# Single swaps in a minibinder against a mycobacterial DUF2867 protein

The starting design was a 94-residue minibinder set against a DUF2867 domain-containing protein from Mycobacteriaceae. All structures and effects described here were predicted by computation and judged at the interface, not measured.

Target sequence: MTIESDTLLACCTLARVDHVDTHVLPTARPTSRSPEMWMREILENTSAAMRARLTAGWAMLGLKLHRGDTILGWPISHNDAEYVRLHRHSPVGLTGQLVTRASGDGVQFATFVQLSNPAARALWRRVLPTHLEIVRSLLREAGERAH

Starting binder sequence: GYLKATRKKGGLLLALEAPEEEVPEEDRAAVREKLDRDAERIIAEFKAKYPDEKGYQITLVFPPDELAGYLFVRRVDPELAEKFIAVAEKIIAE

Computed backbone of the complex, before any changes:
């Protein structure tokens, strides 16, 4: 897979990206919400069962729960009219950033992951298919709710 | 070949790519390891050679399913971009 989107990568502040996936949220009205409101629609306006599944999955990756200005436990590290970025770190060597960018061209959702050791890389490889399945489901459902 | 430089406004993309068709499956891990070392070495040597340069950003993108590493260098003028390319070319030529 070739990395194409300079625009999405520019929203990421990780020095090293060992994994990136990008998706377009299916919506006819991409500018009906701010990037923050799209991110909350994707992650927070889901069933309680899905929110519990997400939280448990992140805990299994060692991602710490944070208080304060967060979206479903992810600290907000950037938030403007163009995009929102969430940042979360695991002491076991996984650092993640989630980005939602909204423009007239569409709503994009991206996951950026830095993996600092072989154990973190093996763990991520094991969870990656499930991660992608969940992201696609979250985006499909968010698009359906937000039309 | 192995190193491709794409100059952009305010930035630079360096691609370190191995020819996929020429690398047997059993050698892919070693090739990826070398690309990784080369990319990290380029970053380290650039910072060591130009320690007074500030304000630029380097992101290494290293997808696990590719025999390629990408160095995205942002907030650099054309002169600094050429210095980065020169460091990269020296390392790759070794």
């Amino acid at each position: 897979m070739t990395i194409e989107s300079d625009t999405l990568l520019a929203c990421c502040t990780l020095a090293r990206v060992d994994h990136v996936d990008t998706h377009v949220l299916p919506t006819a009205r991409p500018t009906s919400r701010s990037p923050e409101m799209w991110m909350r629609e994707i992650l927070e306006n889901t069933s309680a069962a899905m929110r519990a599944r997400l939280t448990a999955g992140w805990a299994m990756l060692g991602l710490k729960l944070h208080r304060g200005d967060t979206i479903l436990g992810w600290p907000i590290s950037h938030n403007d009219a163009e995009y929102v970025r969430l940042h979360r770190h695991s002491p076991v060597g996984l650092t993640g950033q989630l980005v939602t960018r909204a423009s007239g061209d569409g709503v994009q959702f991206a996951t950026f992951v830095q993996l600092s050791n072989p154990a973190a890389r093996a763990l991520w490889r094991r969870v990656l298919p499930t991660h992608l399945e969940i992201v696609r489901s979250l985006l499909r459902e968010a698009g359906e709710r937000a039309h | 070949g192995y190193l491709k430089a794409t100059r952009k406004k305010g930035g630079l993309l360096l691609a370190l790519e191995a020819p996929e068709e020429e690398v047997p499956e059993e050698d892919r891990a070693a090739v990826r390891e070398k690309l990784d070392r080369d990319a990290e070495r380029i970053i380290a040597e650039f910072k060591a050679k130009y320690p007074d340069e500030k304000g630029y950003q380097i992101t290494l993108v290293f997808p696990p399913d590719e025999l390629a590493g990408y160095l995205f260098v942002r907030r650099v003028d054309p002169e600094l971009a050429e210095k980065f390319i020169a460091v990269a070319e020296k390392i790759i030529a070794e």

The binder's third strand ran alongside the target, with Leu60 and the nearby loop residue Phe62 hydrogen-bonded, backbone to backbone, to the stretch from target Ala15 to Val17. Binder Asp36 and Glu40, on the first helix, formed salt bridges with target Arg16. Binder Val61, Phe72 and Arg74 covered a target helix bearing Asp6, Leu9 and Ala10, and binder Lys8 paired with that aspartate.

## 1. Phenylalanine 72 to lysine

On this prediction, swapping phenylalanine 72 to lysine would weaken binding relative to the starting design. The ring, on the binder's fourth strand, had rested against target Asp6 and Leu9. The mutant could not be placed reliably on the target, so its contacts were unknown. A charged amine was plausibly a poor neighbor for the nonpolar leucine, and the swap was dropped.

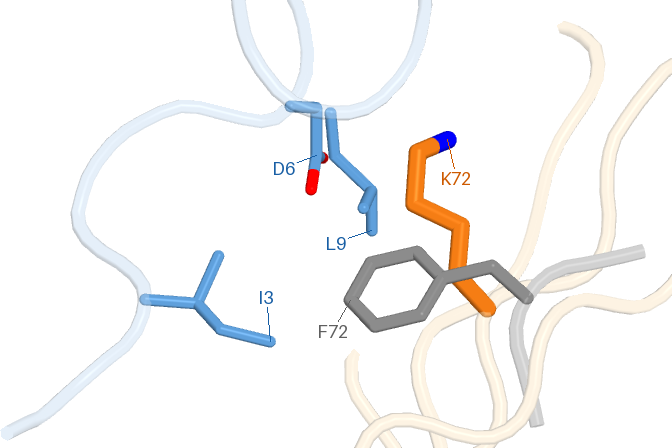
Phenylalanine 72 to lysine near target Ile3, Asp6 and Leu9, with the old side chain gray, the new one orange and target residues blue. The close-ups each come from a single predicted structure, whose polar contacts are dashed; the description keeps to bonds found in a majority of the models.

## 2. Proline 64 to glutamate

Swapping proline 64 to glutamate produced tighter predicted binding, and the mutant became the running best. The proline, in a binder loop, had only grazed target Asp18. Glutamate lay against target Arg121 and formed salt bridges with it and Arg125, although it also brought a like charge near Asp18. Either the charge pairing or the removal of proline, whose backbone cannot donate a hydrogen bond, could have helped.

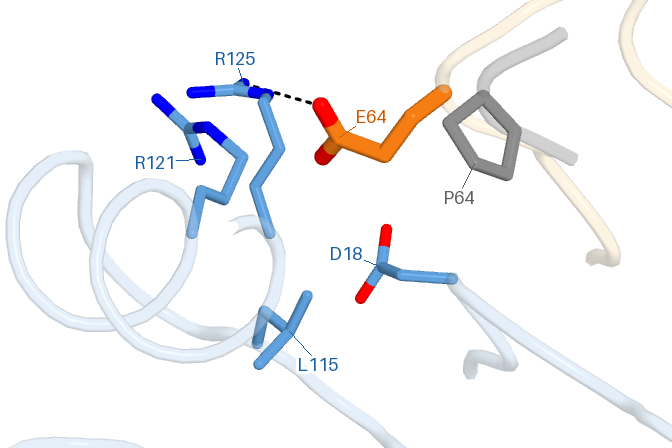
Proline 64 to glutamate, with target Asp18, Leu115, Arg121 and Arg125.

## 3. Glycine 11 to histidine

Predicted binding improved after the swap of glycine 11 to histidine, which was carried forward. Glycine, on the second strand, had made no lasting contact, whereas histidine hydrogen-bonded to target Asp6, a likely source of the gain. Binder Arg74 gave up a salt bridge to that aspartate. Elsewhere, binder Leu13 reached target Ile3, binder Phe72 met target Ala10, and binder Thr59 hydrogen-bonded to the backbone of target Leu14.

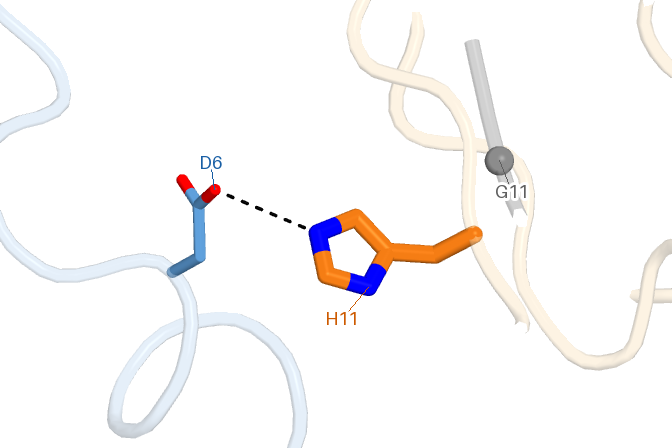
Glycine 11 to histidine, with target Asp6.

## 4. Phenylalanine 72 to valine

Swapping phenylalanine 72 to valine rendered the binder more potent in the model, giving a new running best. Valine touched target Leu9 and Ala10 just as the ring had. Binder His11 settled against target Ala10 and binder Thr59 against target Leu14, though binder Lys8 and His11 lost their bonds to target Asp6, and binder Arg32 approached the like-charged target Arg16. Taken with the lysine mutant, this suggested that the site suited a nonpolar side chain, with a compact one fitting better.

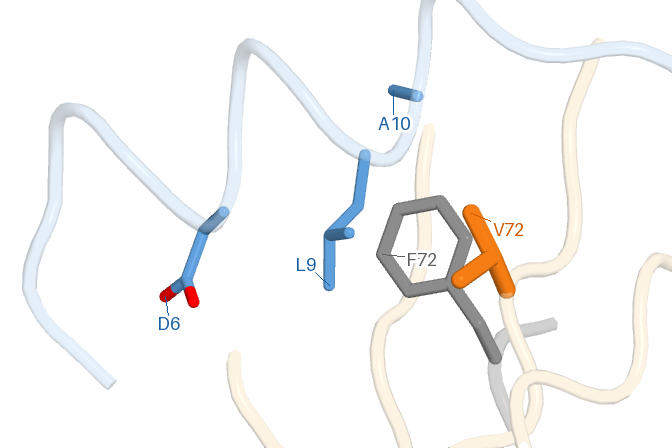
Phenylalanine 72 to valine, with target Asp6, Leu9 and Ala10.

## 5. Lysine 8 to arginine

With lysine 8 swapped to arginine, the binder was predicted to hold the target more tightly, and the swap was kept. By this stage the lysine, on the first strand, only brushed target Ile3 and Asp6. Arginine lay against both and restored the salt bridge to Asp6, while binder His11 regained its hydrogen bond there. The broad guanidinium group probably engaged the carboxylate more readily than lysine's amine had.

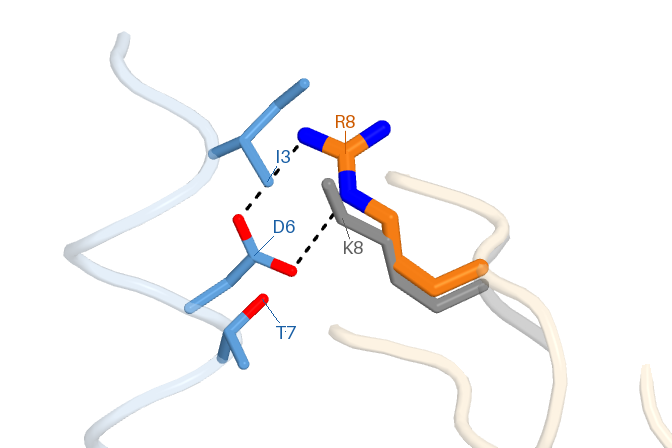
Lysine 8 to arginine, with target Ile3, Asp6 and Thr7.

## 6. Histidine 11 to methionine

Against the running best, swapping histidine 11 to methionine gave worse computed binding and was rejected. Methionine still touched target Ala10 but had no side-chain donor for target Asp6. Binder Arg8, Val72 and Arg74 also lost close contact with target Asp6, Ala10 and Thr13, respectively. Nonpolar contact alone apparently could not replace the histidine.

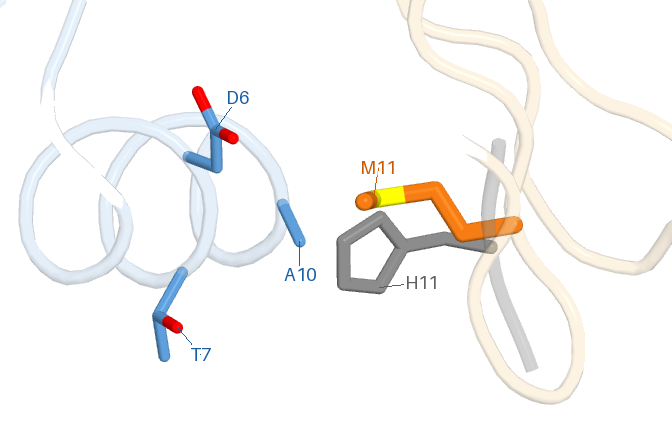
Histidine 11 to methionine, with target Asp6, Thr7 and Ala10.

## 7. Leucine 60 to tyrosine

By the prediction, swapping leucine 60 to tyrosine would leave binding about the same, so leucine stayed. The backbone hydrogen bonds to target Ala15 and Val17 persisted, and tyrosine leaned against target Arg16. Binder Phe62 lost its own contact with that arginine, and binder Arg8 left target Ile3, perhaps offsetting any gain.

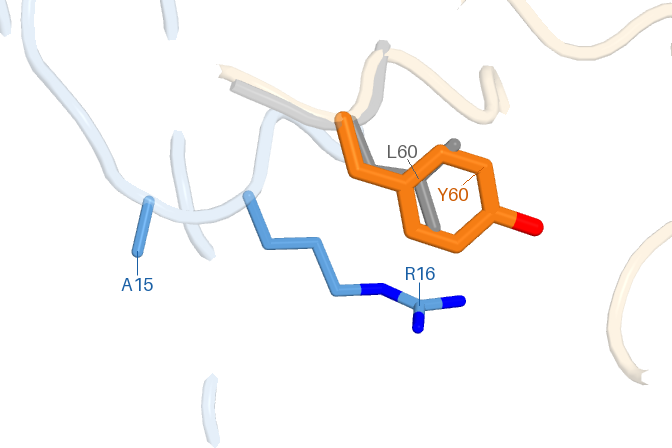
Leucine 60 to tyrosine, with target Ala15 and Arg16.

## 8. Glutamate 64 to valine

What the swap of glutamate 64 to valine produced was essentially unaltered predicted binding, and glutamate was retained. Valine lost the contacts with target Arg121 and Arg125 but kept a backbone hydrogen bond to target Asp18, which glutamate had by then acquired. The salt bridges therefore looked dispensable. The earlier gain may have come from replacing proline, since both glutamate and valine have a backbone amide hydrogen to offer.

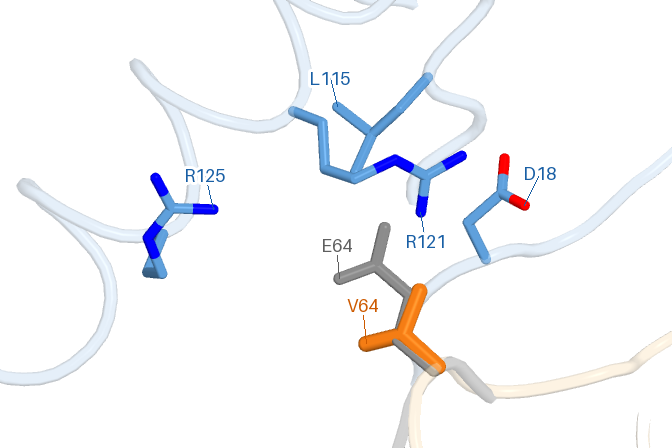
Glutamate 64 to valine, with target Asp18, Leu115, Arg121 and Arg125.

## 9. Leucine 60 to glutamine

Modelled binding was reduced after the swap of leucine 60 to glutamine, which was discarded. The backbone bonds to target Ala15 and Val17 survived, but binder Glu64 lost its backbone bond to target Asp18, and binder Arg8 slipped off target Ile3. The flexible, polar side chain may have supported the strand less well.

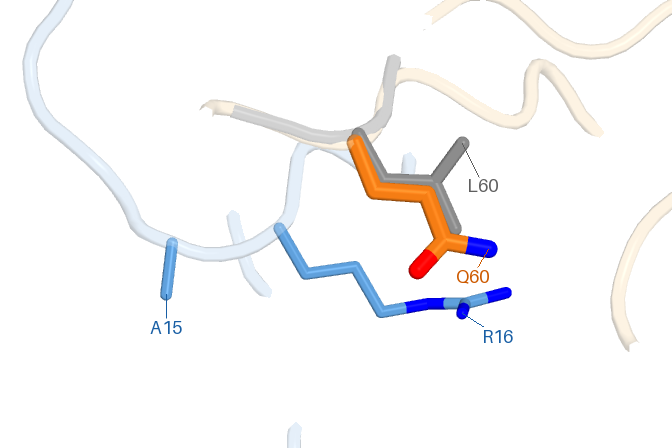
Leucine 60 to glutamine, with target Ala15 and Arg16.

## 10. Isoleucine 58 to leucine

Swapping isoleucine 58 to leucine made the binder neither more nor less potent in the prediction, and the running best stood. Both isomers, on the third strand, merely skimmed target Leu14 and Ala15, so the altered branching probably had little to act on.

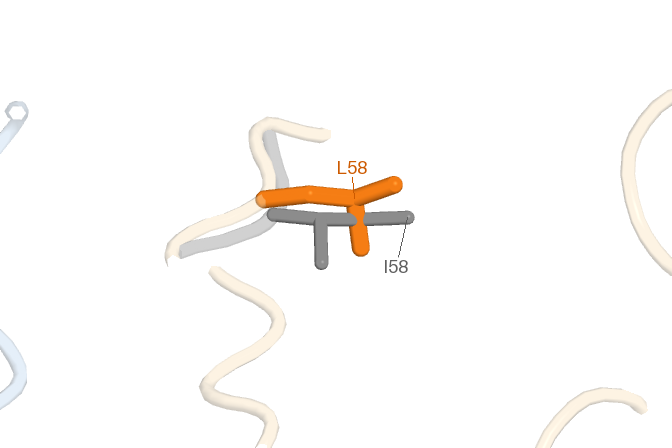
Isoleucine 58 to leucine, with no target residue close enough to be drawn.

## 11. Histidine 11 to asparagine

With histidine 11 swapped to asparagine, the binder was expected to bind more loosely, so histidine stayed. Asparagine kept the contact with target Ala10, and binder Gln57 gained one with target Thr13, but the hydrogen bond to target Asp6 disappeared. Asparagine can donate such bonds, so histidine's reach or geometry seemed to matter as well as its polarity.

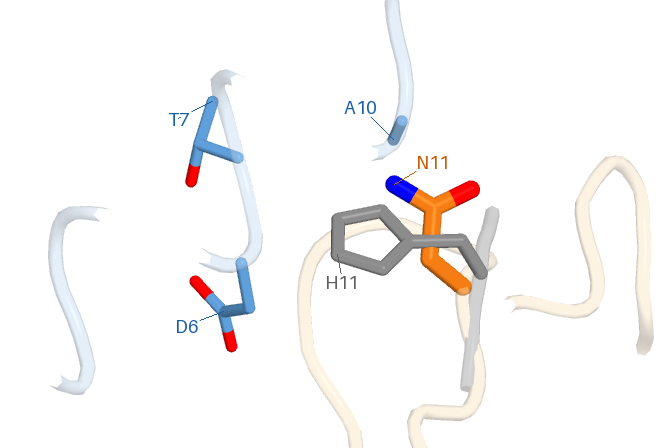
Histidine 11 to asparagine, with target Asp6, Thr7 and Ala10.

## 12. Leucine 60 to methionine

Compared with the running best, the swap of leucine 60 to methionine was computed to be worse and was set aside. The backbone bonds again held, while binder Phe62 drew away from target Arg16 and binder Glu64 lost its close fit against target Arg121. Methionine is nonpolar, so polarity alone could not explain the losses at this position. Both unbranched, flexible side chains fared worse than leucine or tyrosine, but the contacts offered no clear reason.

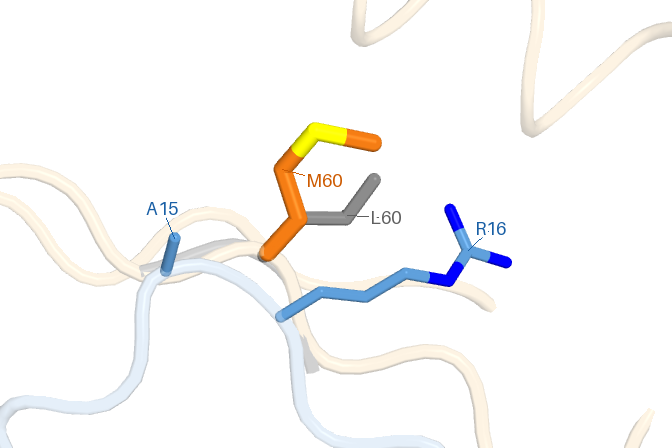
Leucine 60 to methionine, with target Ala15 and Arg16.

## 13. Threonine 59 to isoleucine

On this prediction, swapping threonine 59 to isoleucine would make binding far weaker, and the mutant was rejected. Threonine, on the third strand, had nestled against target Leu14 and hydrogen-bonded to its backbone. Isoleucine made only glancing contact with Leu14 and its surroundings. Binder Val61 met target Leu9, but binder Arg8 and Leu13 lost close contact with target Asp6, as did binder His11 with target Ala10. Replacing the hydroxyl with a larger nonpolar group probably left the target backbone without a partner and pushed the surfaces apart.

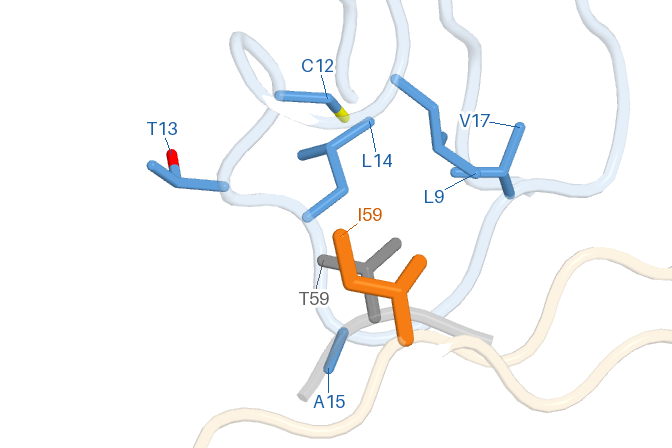
Threonine 59 to isoleucine, with target Leu9, Cys12, Thr13, Leu14, Ala15 and Val17.

## 14. Arginine 8 to glutamate

The swap of arginine 8 to glutamate produced weaker predicted binding and was not kept. The salt bridge to target Asp6 gave way to neighboring negative charges, the contact with target Ile3 vanished, and binder His11 lost its hydrogen bond to Asp6. Repulsion from the aspartate was the likely cause.

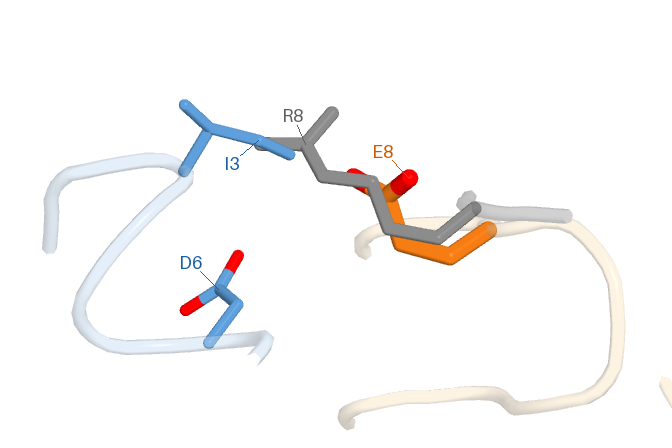
Arginine 8 to glutamate, with target Ile3 and Asp6.

## 15. Lysine 4 to alanine

Predicted binding was about unchanged after the swap of lysine 4 to alanine, and lysine remained. Neither side chain, on the first strand, made lasting contact with the target, consistent with a position outside the interface.

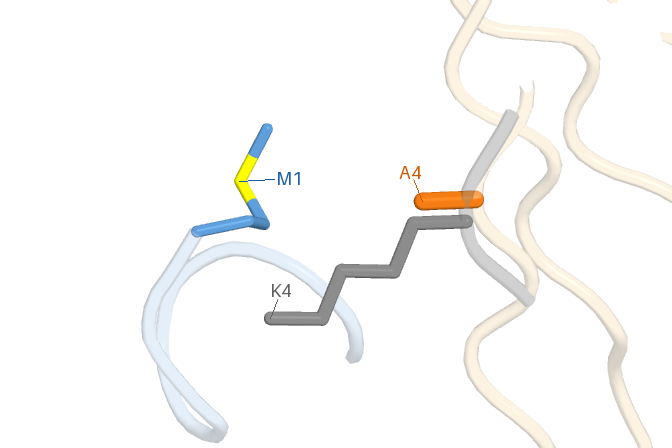
Lysine 4 to alanine, with target Met1.

## 16. Arginine 74 to leucine

Swapping arginine 74 to leucine rendered the binder less potent in the model, so arginine stayed. From the fourth strand, it had lain along target Ala10 and Thr13 and hydrogen-bonded to the backbone of target Cys12. Leucine kept only the Ala10 contact. Binder Gln57 formed new contacts with target Thr13, but binder Arg8 and His11 loosened their hold on target Asp6. The site apparently suited a long side chain with a polar tip.

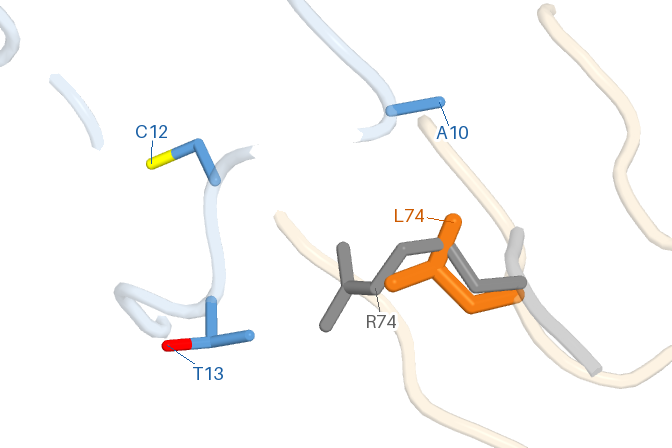
Arginine 74 to leucine, with target Ala10, Cys12 and Thr13.

## The final design and what the target favored

The best design was the fifth mutant, combining lysine 8 to arginine, glycine 11 to histidine, proline 64 to glutamate and phenylalanine 72 to valine. It was predicted to bind far better than the starting design, with a confidently modelled interface.

Final binder sequence: GYLKATRRKGHLLLALEAPEEEVPEEDRAAVREKLDRDAERIIAEFKAKYPDEKGYQITLVFPEDELAGYLVVRRVDPELAEKFIAVAEKIIAE

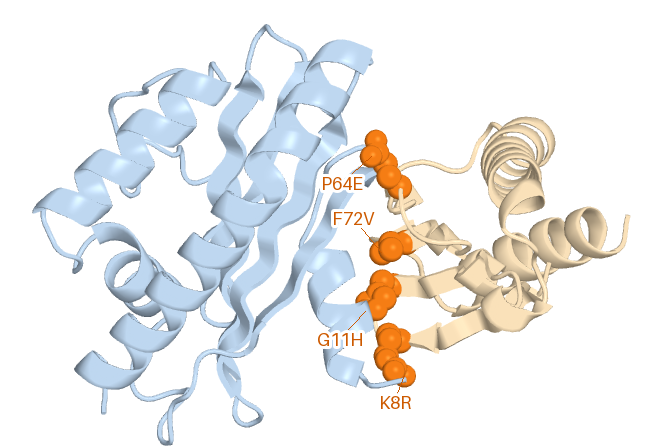
The final complex, with the target pale blue, the binder pale orange and the side chains that differ from the start as orange spheres.

The predictions favored a binder that paired its backbone with the target from Ala15 to Asp18 and supplied polar partners to the preceding loop. Binder Thr59, whose replacement cost the most, bonded to the backbone of target Leu14, and binder Arg74 to that of target Cys12. At the target helix, they favored binder Arg8 and His11 facing Asp6, and a compact nonpolar residue at binder position 72 over Leu9 and Ala10.

Binder position 60 accepted leucine or tyrosine, and position 64 accepted glutamate or valine, while the swaps at 4 and 58 made little difference. Binder Asp36 and Glu40 paired with target Arg16 in both the starting and final designs, but were never varied. The predictions disfavored a negative charge at binder position 8, methionine or asparagine at 11, isoleucine at 59, glutamine or methionine at 60, proline at 64, lysine at 72 and leucine at 74.